The target was a pyrrolo-quinoline quinone repeat domain-containing protein from Reticulibacter mediterranei.

Target sequence: MLLVEKHLYVAAGSVYALDKETGRQLWQRQIPLVTVLFTQEQIATSLFWKEGRLYVETDAQRLLRLDPQTGTILWEYAEAEAEISPAFSERGDVIYVLTRQQIGTSAYEVTALSAEKRRLLWQQRFVLPAQWDHMQAPTVQEELLLVPLGEVVMVLRTTDGHRLAT

Starting nanobody, the first parent sequence, numbered straight along the chain: QVQLVESGGGLVQAGGSLRLSCAASGYTSSILAMGWFRQAPGKEREGVAAMSSLGGSTLYADSVKGRFTISRDKGKNTVYLQMDSLKPEDTATYYCAAEVSEILQLATIQWGQGTQVTVSS

Folding the sequences together gives this model.
Amino acid sequence: MLLVEKHLYVAAGSVYALDKETGRQLWQRQIPLVTVLFTQEQIATSLFWKEGRLYVETDAQRLLRLDPQTGTILWEYAEAEAEISPAFSERGDVIYVLTRQQIGTSAYEVTALSAEKRRLLWQQRFVLPAQWDHMQAPTVQEELLLVPLGEVVMVLRTTDGHRLAT
Amino acid sequence: QVQLVESGGGLVQAGGSLRLSCAASGYTSSILAMGWFRQAPGKEREGVAAMSSLGGSTLYADSVKGRFTISRDKGKNTVYLQMDSLKPEDTATYYCAAEVSEILQLATIQWGQGTQVTVSS
């Protein structure tokens, strides 16, 4: 749950916005799953707030942006058969998505997206020597994107995804 | 835009077989999954079978498990539905569907025009 400005945002299947002082429900957003895979709804699992931008992760490995005043779904991001983990620039206008595709290859991919321009900024693919690892959330520190890979940390430059260190 | 072209429908005797195909064209790199739905007169549209665009995940309605098989053509965005041991209750219009996800857009489902399958007793 997130406490920001005059709102409380809660992920409890749906996303709820409540008035922080009264607890009154301002809106509720049930997240549809637009798919050919029969399931009709997604469960919101994580919320992120970055300088007026509300982001939601779901159990269907989707990242969404919602309008914080209305709960309107503005966009979503997904990749086929991929587990995703986002990191956000300090202002939240750039999203760095770490993905691991579960089929075909065991490659990691980092995709940088402009939240406002709704377009890909850069994408880098890495083949890593791991039979088994846990996908961990990346972290942004100024010009660096830190990607934990178990016992090592991969360091990328935020502007183009160039690998600086492992 | 993604366009779906279906073929293979027709009339078949109970216990027979049919193979439906669906070819996707247009900007196909944005397809996450393809599948088949069906709708009989007076009934709601229901999912039949689906497959991820990479081919790793498949899903079947309970009513068709063991009788229907979804598959894809390697190197093409074409999916097939092999329908064996057909029953009169399988009579419906069958629709190909594709889940389309363009970068940071609302996800959509693109639908084919449908092809009729009629199973006579």

All structures and binding outcomes below were computed, the outcomes being estimated from scores of the predicted interfaces, and none has been measured.

## Trial 1: p.Ser101Ala + p.Leu106Tyr

Both substitutions fell in CDR3. In the parent sequence, binder Ser101 only grazed the target's Ala78, while binder Leu106 packed against the target's Ile73. Computed binding went down sharply, and the parent sequence was kept. The model found no placement it trusted, so there were no new contacts to read. One inference is that tyrosine, larger and partly polar, suited the spot beside Ile73 less well than leucine.

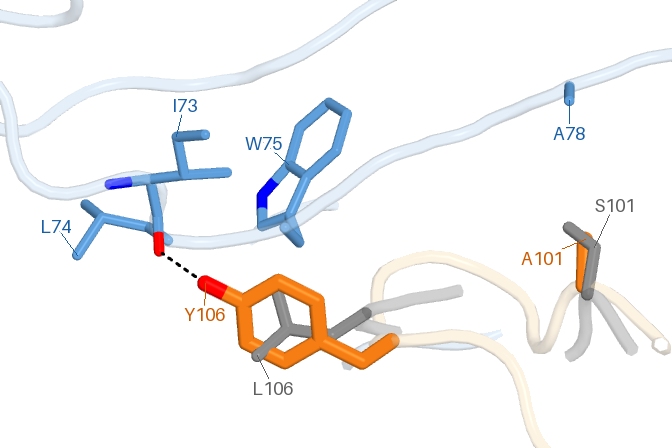
Close-up of p.Ser101Ala + p.Leu106Tyr with target residues Ile73, Leu74, Trp75 and Ala78 (old side chains gray, new ones orange, target blue). Only one of the repeated predictions is pictured each time, with dashes for its possible hydrogen bonds; some don't hold up in repeat predictions, and the text doesn't count them.

## Trial 2: p.Ser52Tyr + p.Leu104Arg

Binder Ser52, in CDR2, hydrogen-bonded to the target's Glu81. Binder Leu104, in CDR3, packed among the target's Trp75, Tyr77, Leu113 and Arg118. The pair was computed to be strongly unfavorable, and the parent sequence stayed in place. Again no reliable interface emerged. Arginine probably fitted poorly at 104, since it put a positive charge among largely nonpolar neighbors and close to the target's own Arg118.

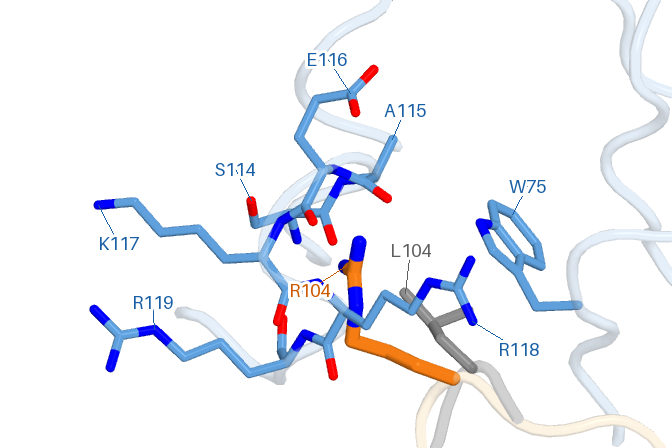
Close-up of p.Leu104Arg, laid onto the earlier design's pose, with target residues Trp75, Ser114, Ala115, Glu116, Lys117, Arg118 and Arg119.

## Trial 3: p.Ser53Ala + p.Leu104Ile

Binder Ser53, in CDR2, had only a passing contact with the target's Ala80. Binder Leu104 was the same CDR3 residue that packed on Trp75, Tyr77, Leu113 and Arg118. This variant was predicted to bind much worse, so it was dropped. No dependable pose was available to show why. Isoleucine is as greasy as leucine but branches differently, so side-chain shape may have mattered at 104.

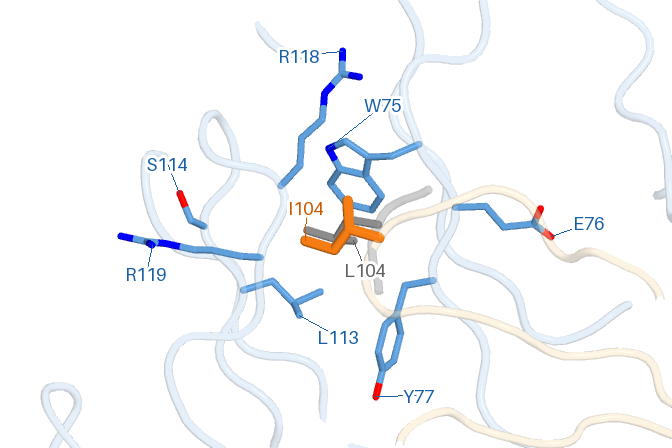
Close-up of p.Leu104Ile with target residues Trp75, Glu76, Tyr77, Leu113, Ser114, Arg118 and Arg119.

## Trial 4: p.Ala97Trp + p.Gln105Ile

Both positions lay in CDR3. Binder Ala97 brushed the target's Val36, and binder Gln105 shared a backbone-to-backbone hydrogen bond with the target's Glu76. Computed binding fell by a large margin, and the parent sequence was retained. The model could not settle on an interface. Tryptophan is far bulkier than alanine and may have crowded the contact near Val36, though the trial did not separate the two substitutions.

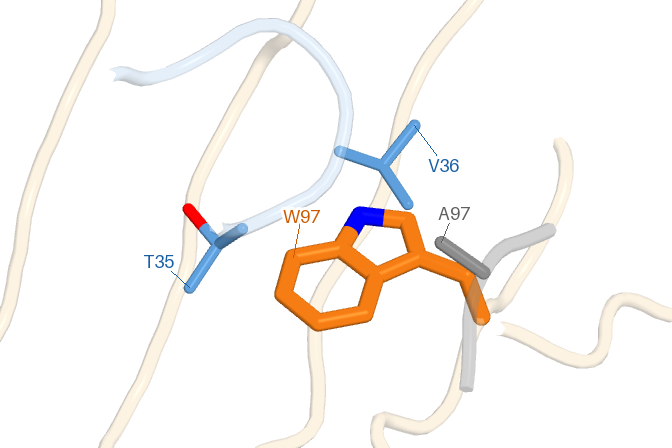
Close-up of p.Ala97Trp with target residues Thr35 and Val36.

## Trial 5: p.Ser52Ile + p.Ala107Arg

Binder Ser52, in CDR2, hydrogen-bonded to the target's Glu81. Binder Ala107, in CDR3, packed on the target's Val34 and Glu76. Computed binding went up, and this double variant became the parent sequence. The pose shifted: Ile52 now packed on the target's Val34, while Arg107 formed a salt bridge with Glu76 and a side-chain hydrogen bond to the backbone of Leu33, despite sitting near the like-charged Arg62. Binder Leu54 also gained a backbone-to-backbone hydrogen bond with the target's Ala80. The opposite charges of Arg107 and Glu76 offer a likely reason, but the gain belonged to the pair.

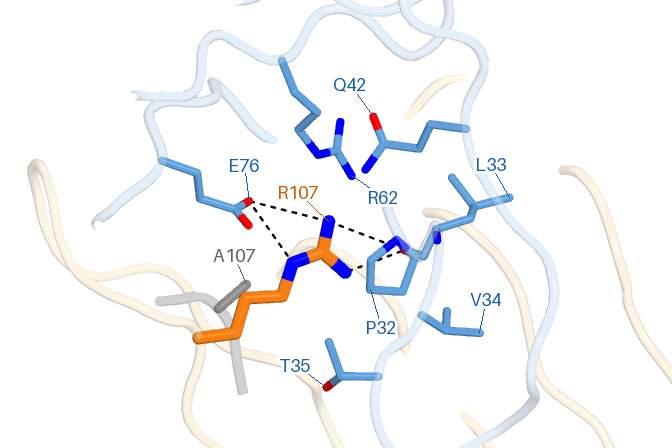
Close-up of p.Ala107Arg with target residues Pro32, Leu33, Val34, Thr35, Gln42, Arg62 and Glu76.

## Trial 6: p.Gly35Arg + p.Leu54Ser

Binder Gly35, in CDR1, barely met the target's Leu37. Binder Leu54, in CDR2, packed on the target's Gln61, Glu81 and Ala82 and kept its backbone hydrogen bond with Ala80. The pair was predicted to bind much worse, and the parent sequence was unchanged. Arg35 did make new contacts, packing on the target's Val34, Val36 and Phe38. Ser54, however, merely skimmed its old neighbors, and its backbone bond disappeared. Serine is probably too small and polar to replace leucine's packing.

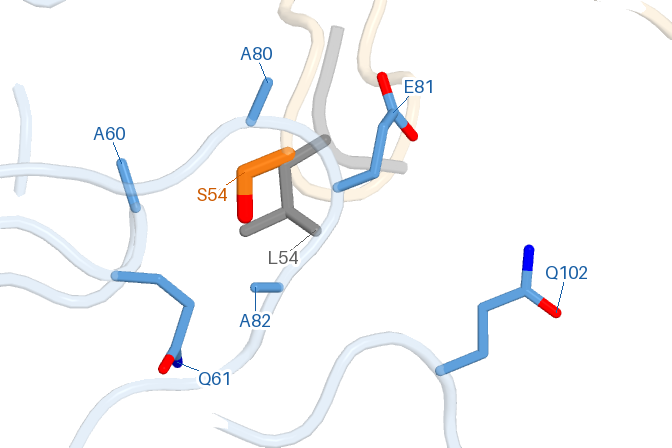
Close-up of p.Leu54Ser with target residues Ala60, Gln61, Ala80, Glu81, Ala82 and Gln102.

## Trial 7: p.Glu99His + p.Leu106Phe

In CDR3, binder Glu99 packed on the target's Thr35, Val36 and Leu37, and its side chain hydrogen-bonded to Thr35 and to the backbone of Val36 and Leu37. Binder Leu106 packed on the target's Ile73. The combination was computed to be highly unfavorable and was set aside. No trustworthy contacts replaced the old ones. Histidine lacks glutamate's full negative charge, which may have weakened the hydrogen bonding at 99.

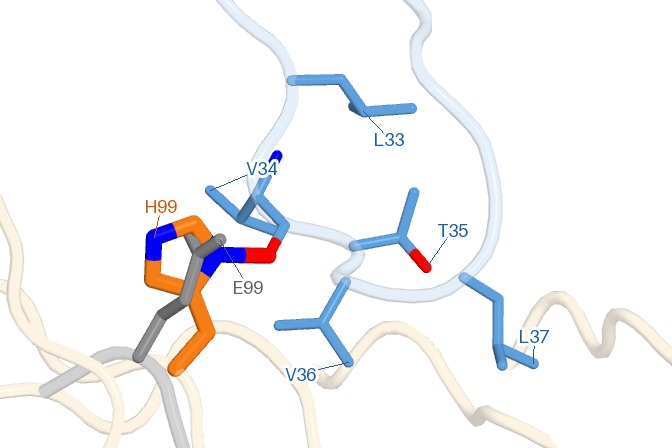
Close-up of p.Glu99His with target residues Leu33, Val34, Thr35, Val36 and Leu37.

## Trial 8: p.Leu32Val + p.Leu54Phe

Binder Leu32, in CDR1, packed on the target's Ala78 and Ala80. Binder Leu54, in CDR2, packed on Gln61, Glu81 and Ala82 and held the backbone bond with Ala80. Computed binding went down, clearly but not drastically, and the parent sequence stood. Phe54 kept the packing and reached Glu83, yet the backbone bond was gone. Val32 only skimmed the two alanines, plausibly because its side chain is shorter.

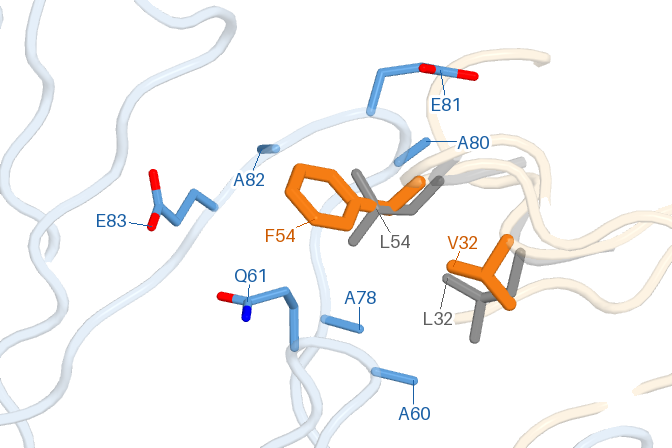
Close-up of p.Leu32Val + p.Leu54Phe with target residues Ala60, Gln61, Ala78, Ala80, Glu81, Ala82 and Glu83.

## Trial 9: p.Leu32Ile + p.Ala97Pro

Binder Leu32 in CDR1 packed on the target's Ala78 and Ala80, while binder Ala97 in CDR3 had a slight contact with the target's Leu37. A large drop in computed binding followed, and the parent sequence was kept. Pro97 packed on Leu37, but Ile32 left the alanines and only grazed the target's Arg62 and Glu76. In CDR2, Ser53 lost its packing on Ala80 and Leu54 its backbone bond there. Isoleucine's different branching may have suited the alanines less well.

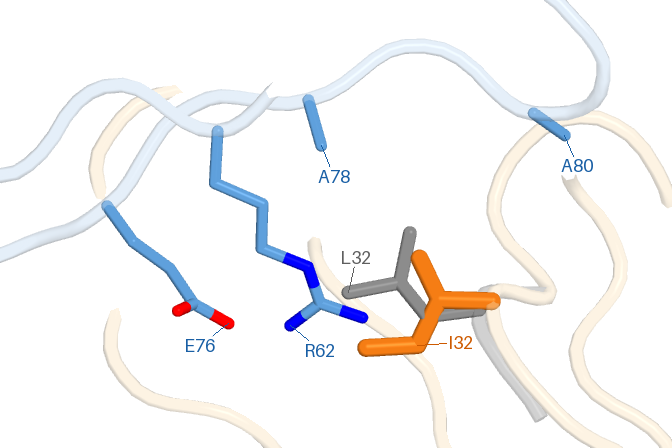
Close-up of p.Leu32Ile with target residues Arg62, Glu76, Ala78 and Ala80.

## Trial 10: p.Glu99Pro + p.Ile103Glu

Binder Glu99 in CDR3 made its side-chain hydrogen bonds to the target's Thr35, Val36 and Leu37. Binder Ile103, also in CDR3, lightly touched the target's Leu113, Arg118, Arg119 and Leu120. This variant was predicted to bind far worse and was not carried forward. The model offered no interface worth reading. Proline's side chain cannot hydrogen-bond as glutamate's does, which probably contributed. Placing a negative charge near two target arginines did not rescue the pair.

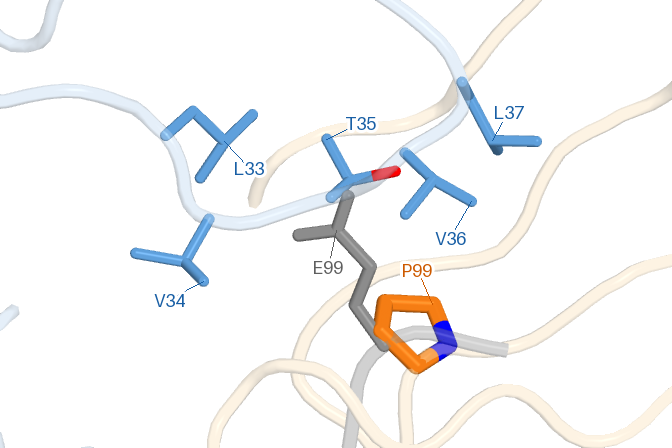
Close-up of p.Glu99Pro with target residues Leu33, Val34, Thr35, Val36 and Leu37.

## Trial 11: p.Ser53Phe + p.Leu104Phe

Binder Ser53, in CDR2, packed on the target's Ala80. Binder Leu104, in CDR3, packed on Trp75, Tyr77, Leu113 and Arg118 and shared a backbone hydrogen bond with Glu76. The pair was computed to be unfavorable, by a moderate margin, and the parent sequence remained. Phe104 still packed on Trp75, Leu113 and Arg118, but lost Tyr77 and the backbone bond. Phe53 only grazed Glu81. The larger rings may have disturbed a close fit.

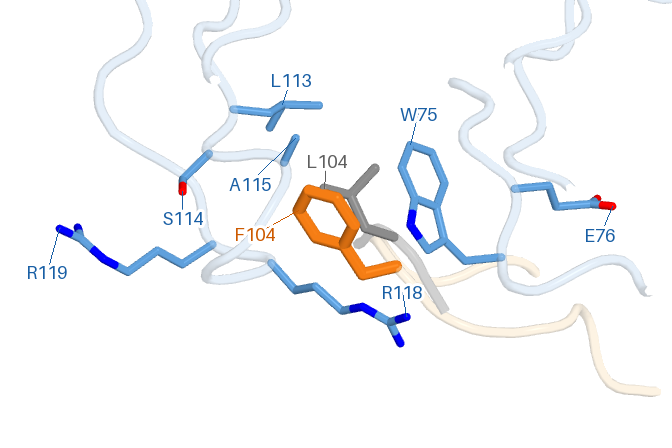
Close-up of p.Leu104Phe with target residues Trp75, Glu76, Leu113, Ser114, Ala115, Arg118 and Arg119.

## Trial 12: p.Gly35Val + p.Ser101Glu

Binder Gly35, in CDR1, had a faint contact with the target's Leu37, and binder Ser101, in CDR3, an equally faint one with Ala78. Computed binding went down steeply, and the parent sequence was retained. No pose could be relied on, and the old contacts were too thin to explain so large a loss. Added bulk at 35 is one possible cause.

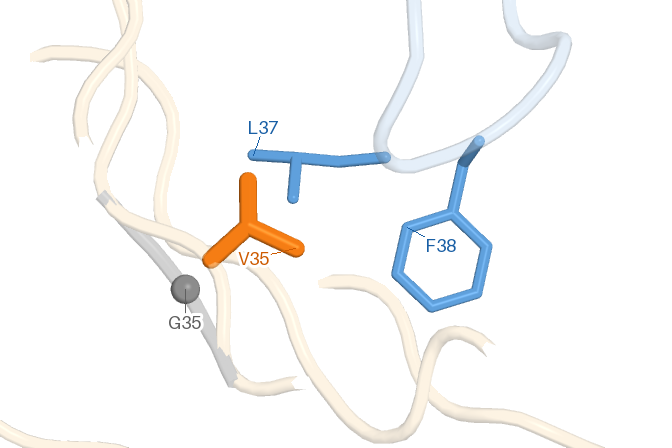
Close-up of p.Gly35Val, laid onto the earlier design's pose, with target residues Leu37 and Phe38.

## Trial 13: p.Leu59Thr + p.Leu104Ile

Binder Leu59, in CDR2, packed on the target's Phe38 and Gln40. Binder Leu104 held its CDR3 place among Trp75, Tyr77, Leu113 and Arg118, with the backbone bond to Glu76. The variant was predicted to bind much worse and was discarded. It yielded no credible interface. Threonine is smaller and more polar than leucine, so it probably offered Phe38 a poorer surface, but either substitution could have done the harm.

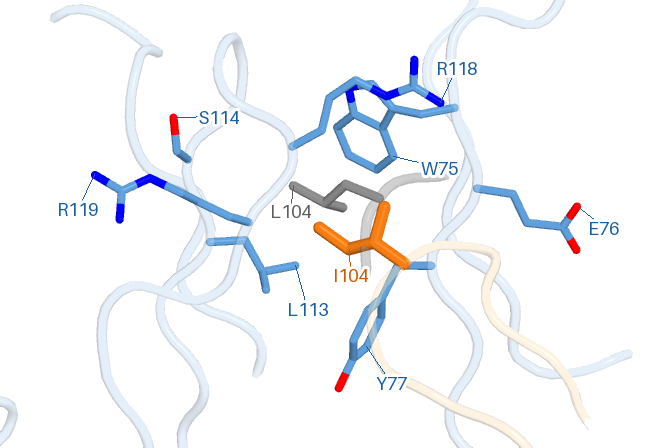
Close-up of p.Leu104Ile with target residues Trp75, Glu76, Tyr77, Leu113, Ser114, Arg118 and Arg119.

## Trial 14: p.Ile52Leu + p.Ser53Ile

Both substitutions were in CDR2. Binder Ile52 packed on the target's Val34, and binder Ser53 on Ala80. The double variant was computed to be very unfavorable, leaving the parent sequence in place. Leu52 still packed on Val34 and added Leu33, but Ile53 moved from Ala80 to Glu81, and neighboring Leu54 lost its backbone bond with Ala80. Bulk at 53 may have disturbed this stretch.

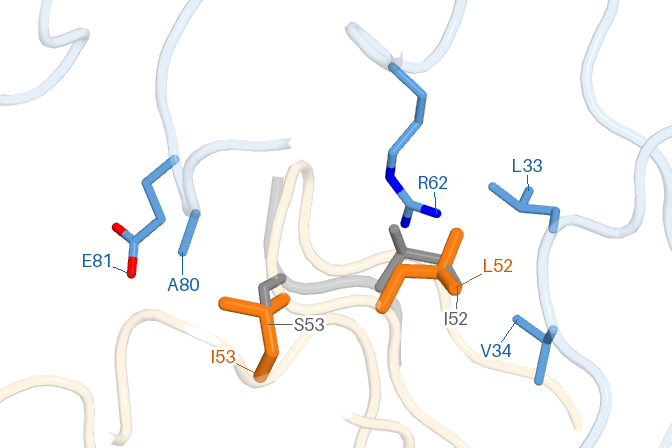
Close-up of p.Ile52Leu + p.Ser53Ile with target residues Leu33, Val34, Arg62, Ala80 and Glu81.

## Trial 15: p.Gly55Asp + p.Ile103Leu

Binder Gly55, in CDR2, had no steady contact with the target. Binder Ile103, in CDR3, lightly touched Leu113, Arg118, Arg119 and Leu120. The pair was predicted to bind better, and it became the parent sequence. Leu103 now packed firmly on the target's Tyr77, Arg119 and Leu120, whereas Asp55 still touched nothing steadily. Leucine's greasy side chain apparently found a better fit at 103, though any effect of Asp55 was not isolated.

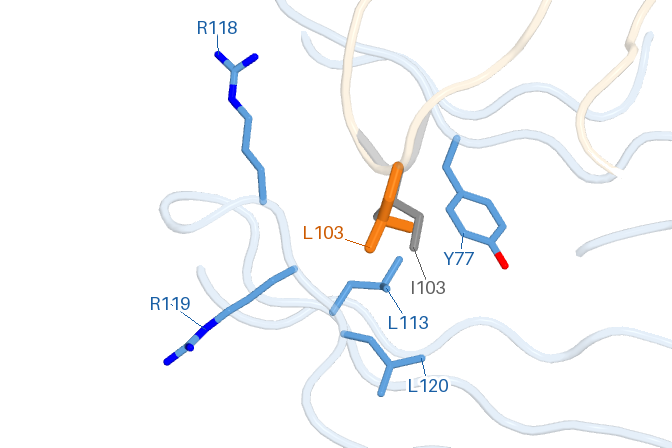
Close-up of p.Ile103Leu with target residues Tyr77, Leu113, Arg118, Arg119 and Leu120.

## Trial 16: p.Leu54Arg + p.Gln105Ile

Binder Leu54, in CDR2, packed on the target's Ala60, Gln61, Glu81 and Ala82 and held the backbone bond with Ala80. Binder Gln105, in CDR3, shared its backbone bond with Glu76. Computed binding dropped heavily, and the parent sequence was kept. No firm interface was found. Arginine probably gave up leucine's nonpolar packing, and the nearby Glu81 did not make up for it.

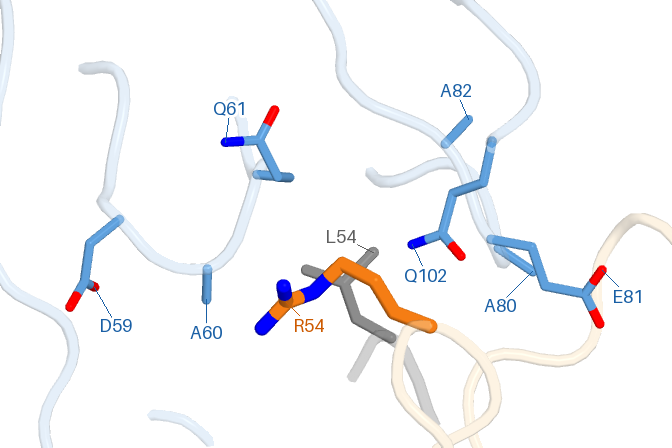
Close-up of p.Leu54Arg with target residues Asp59, Ala60, Gln61, Ala80, Glu81, Ala82 and Gln102.

## The best design

The best sequence was the one from trial 15, carrying p.Ser52Ile + p.Gly55Asp + p.Ile103Leu + p.Ala107Arg. It was predicted to bind far better than the starting nanobody, with moderate confidence in its interface.

Final sequence: QVQLVESGGGLVQAGGSLRLSCAASGYTSSILAMGWFRQAPGKEREGVAAMISLDGSTLYADSVKGRFTISRDKGKNTVYLQMDSLKPEDTATYYCAAEVSELLQLRTIQWGQGTQVTVSS

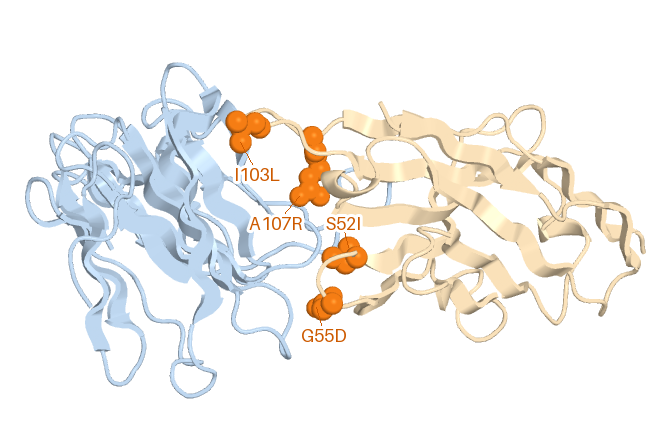
The whole final complex, target pale blue and binder pale orange, with the side chains that differ from the start as orange spheres.

## What this target wants from a binder

The predictions favored a nonpolar CDR3 contact at binder Leu104, against the target's Trp75, Tyr77, Leu113 and Arg118. Isoleucine, phenylalanine and arginine all lost there, always alongside another substitution. Leucine was also favored at 103, beside Tyr77, Arg119 and Leu120, and at 106, beside Ile73, where both aromatic replacements lost.

In CDR2, the predictions favored leucine at 54, with its packing and its backbone bond to Ala80; serine, phenylalanine and arginine did worse. Isoleucine at 52 came in with a gain, and a small serine at 53 outlasted alanine, phenylalanine and isoleucine. Leucine also held at 59 and, in CDR1, at 32.

Charge appeared useful in two places: Glu99, hydrogen-bonding around the target's Thr35 and Val36, and Arg107, paired with Glu76. The predictions advised against arginine at 54 or 104, and against added bulk at 35 or 97. Because every trial changed two residues at once, each of these lessons is a lead to test singly.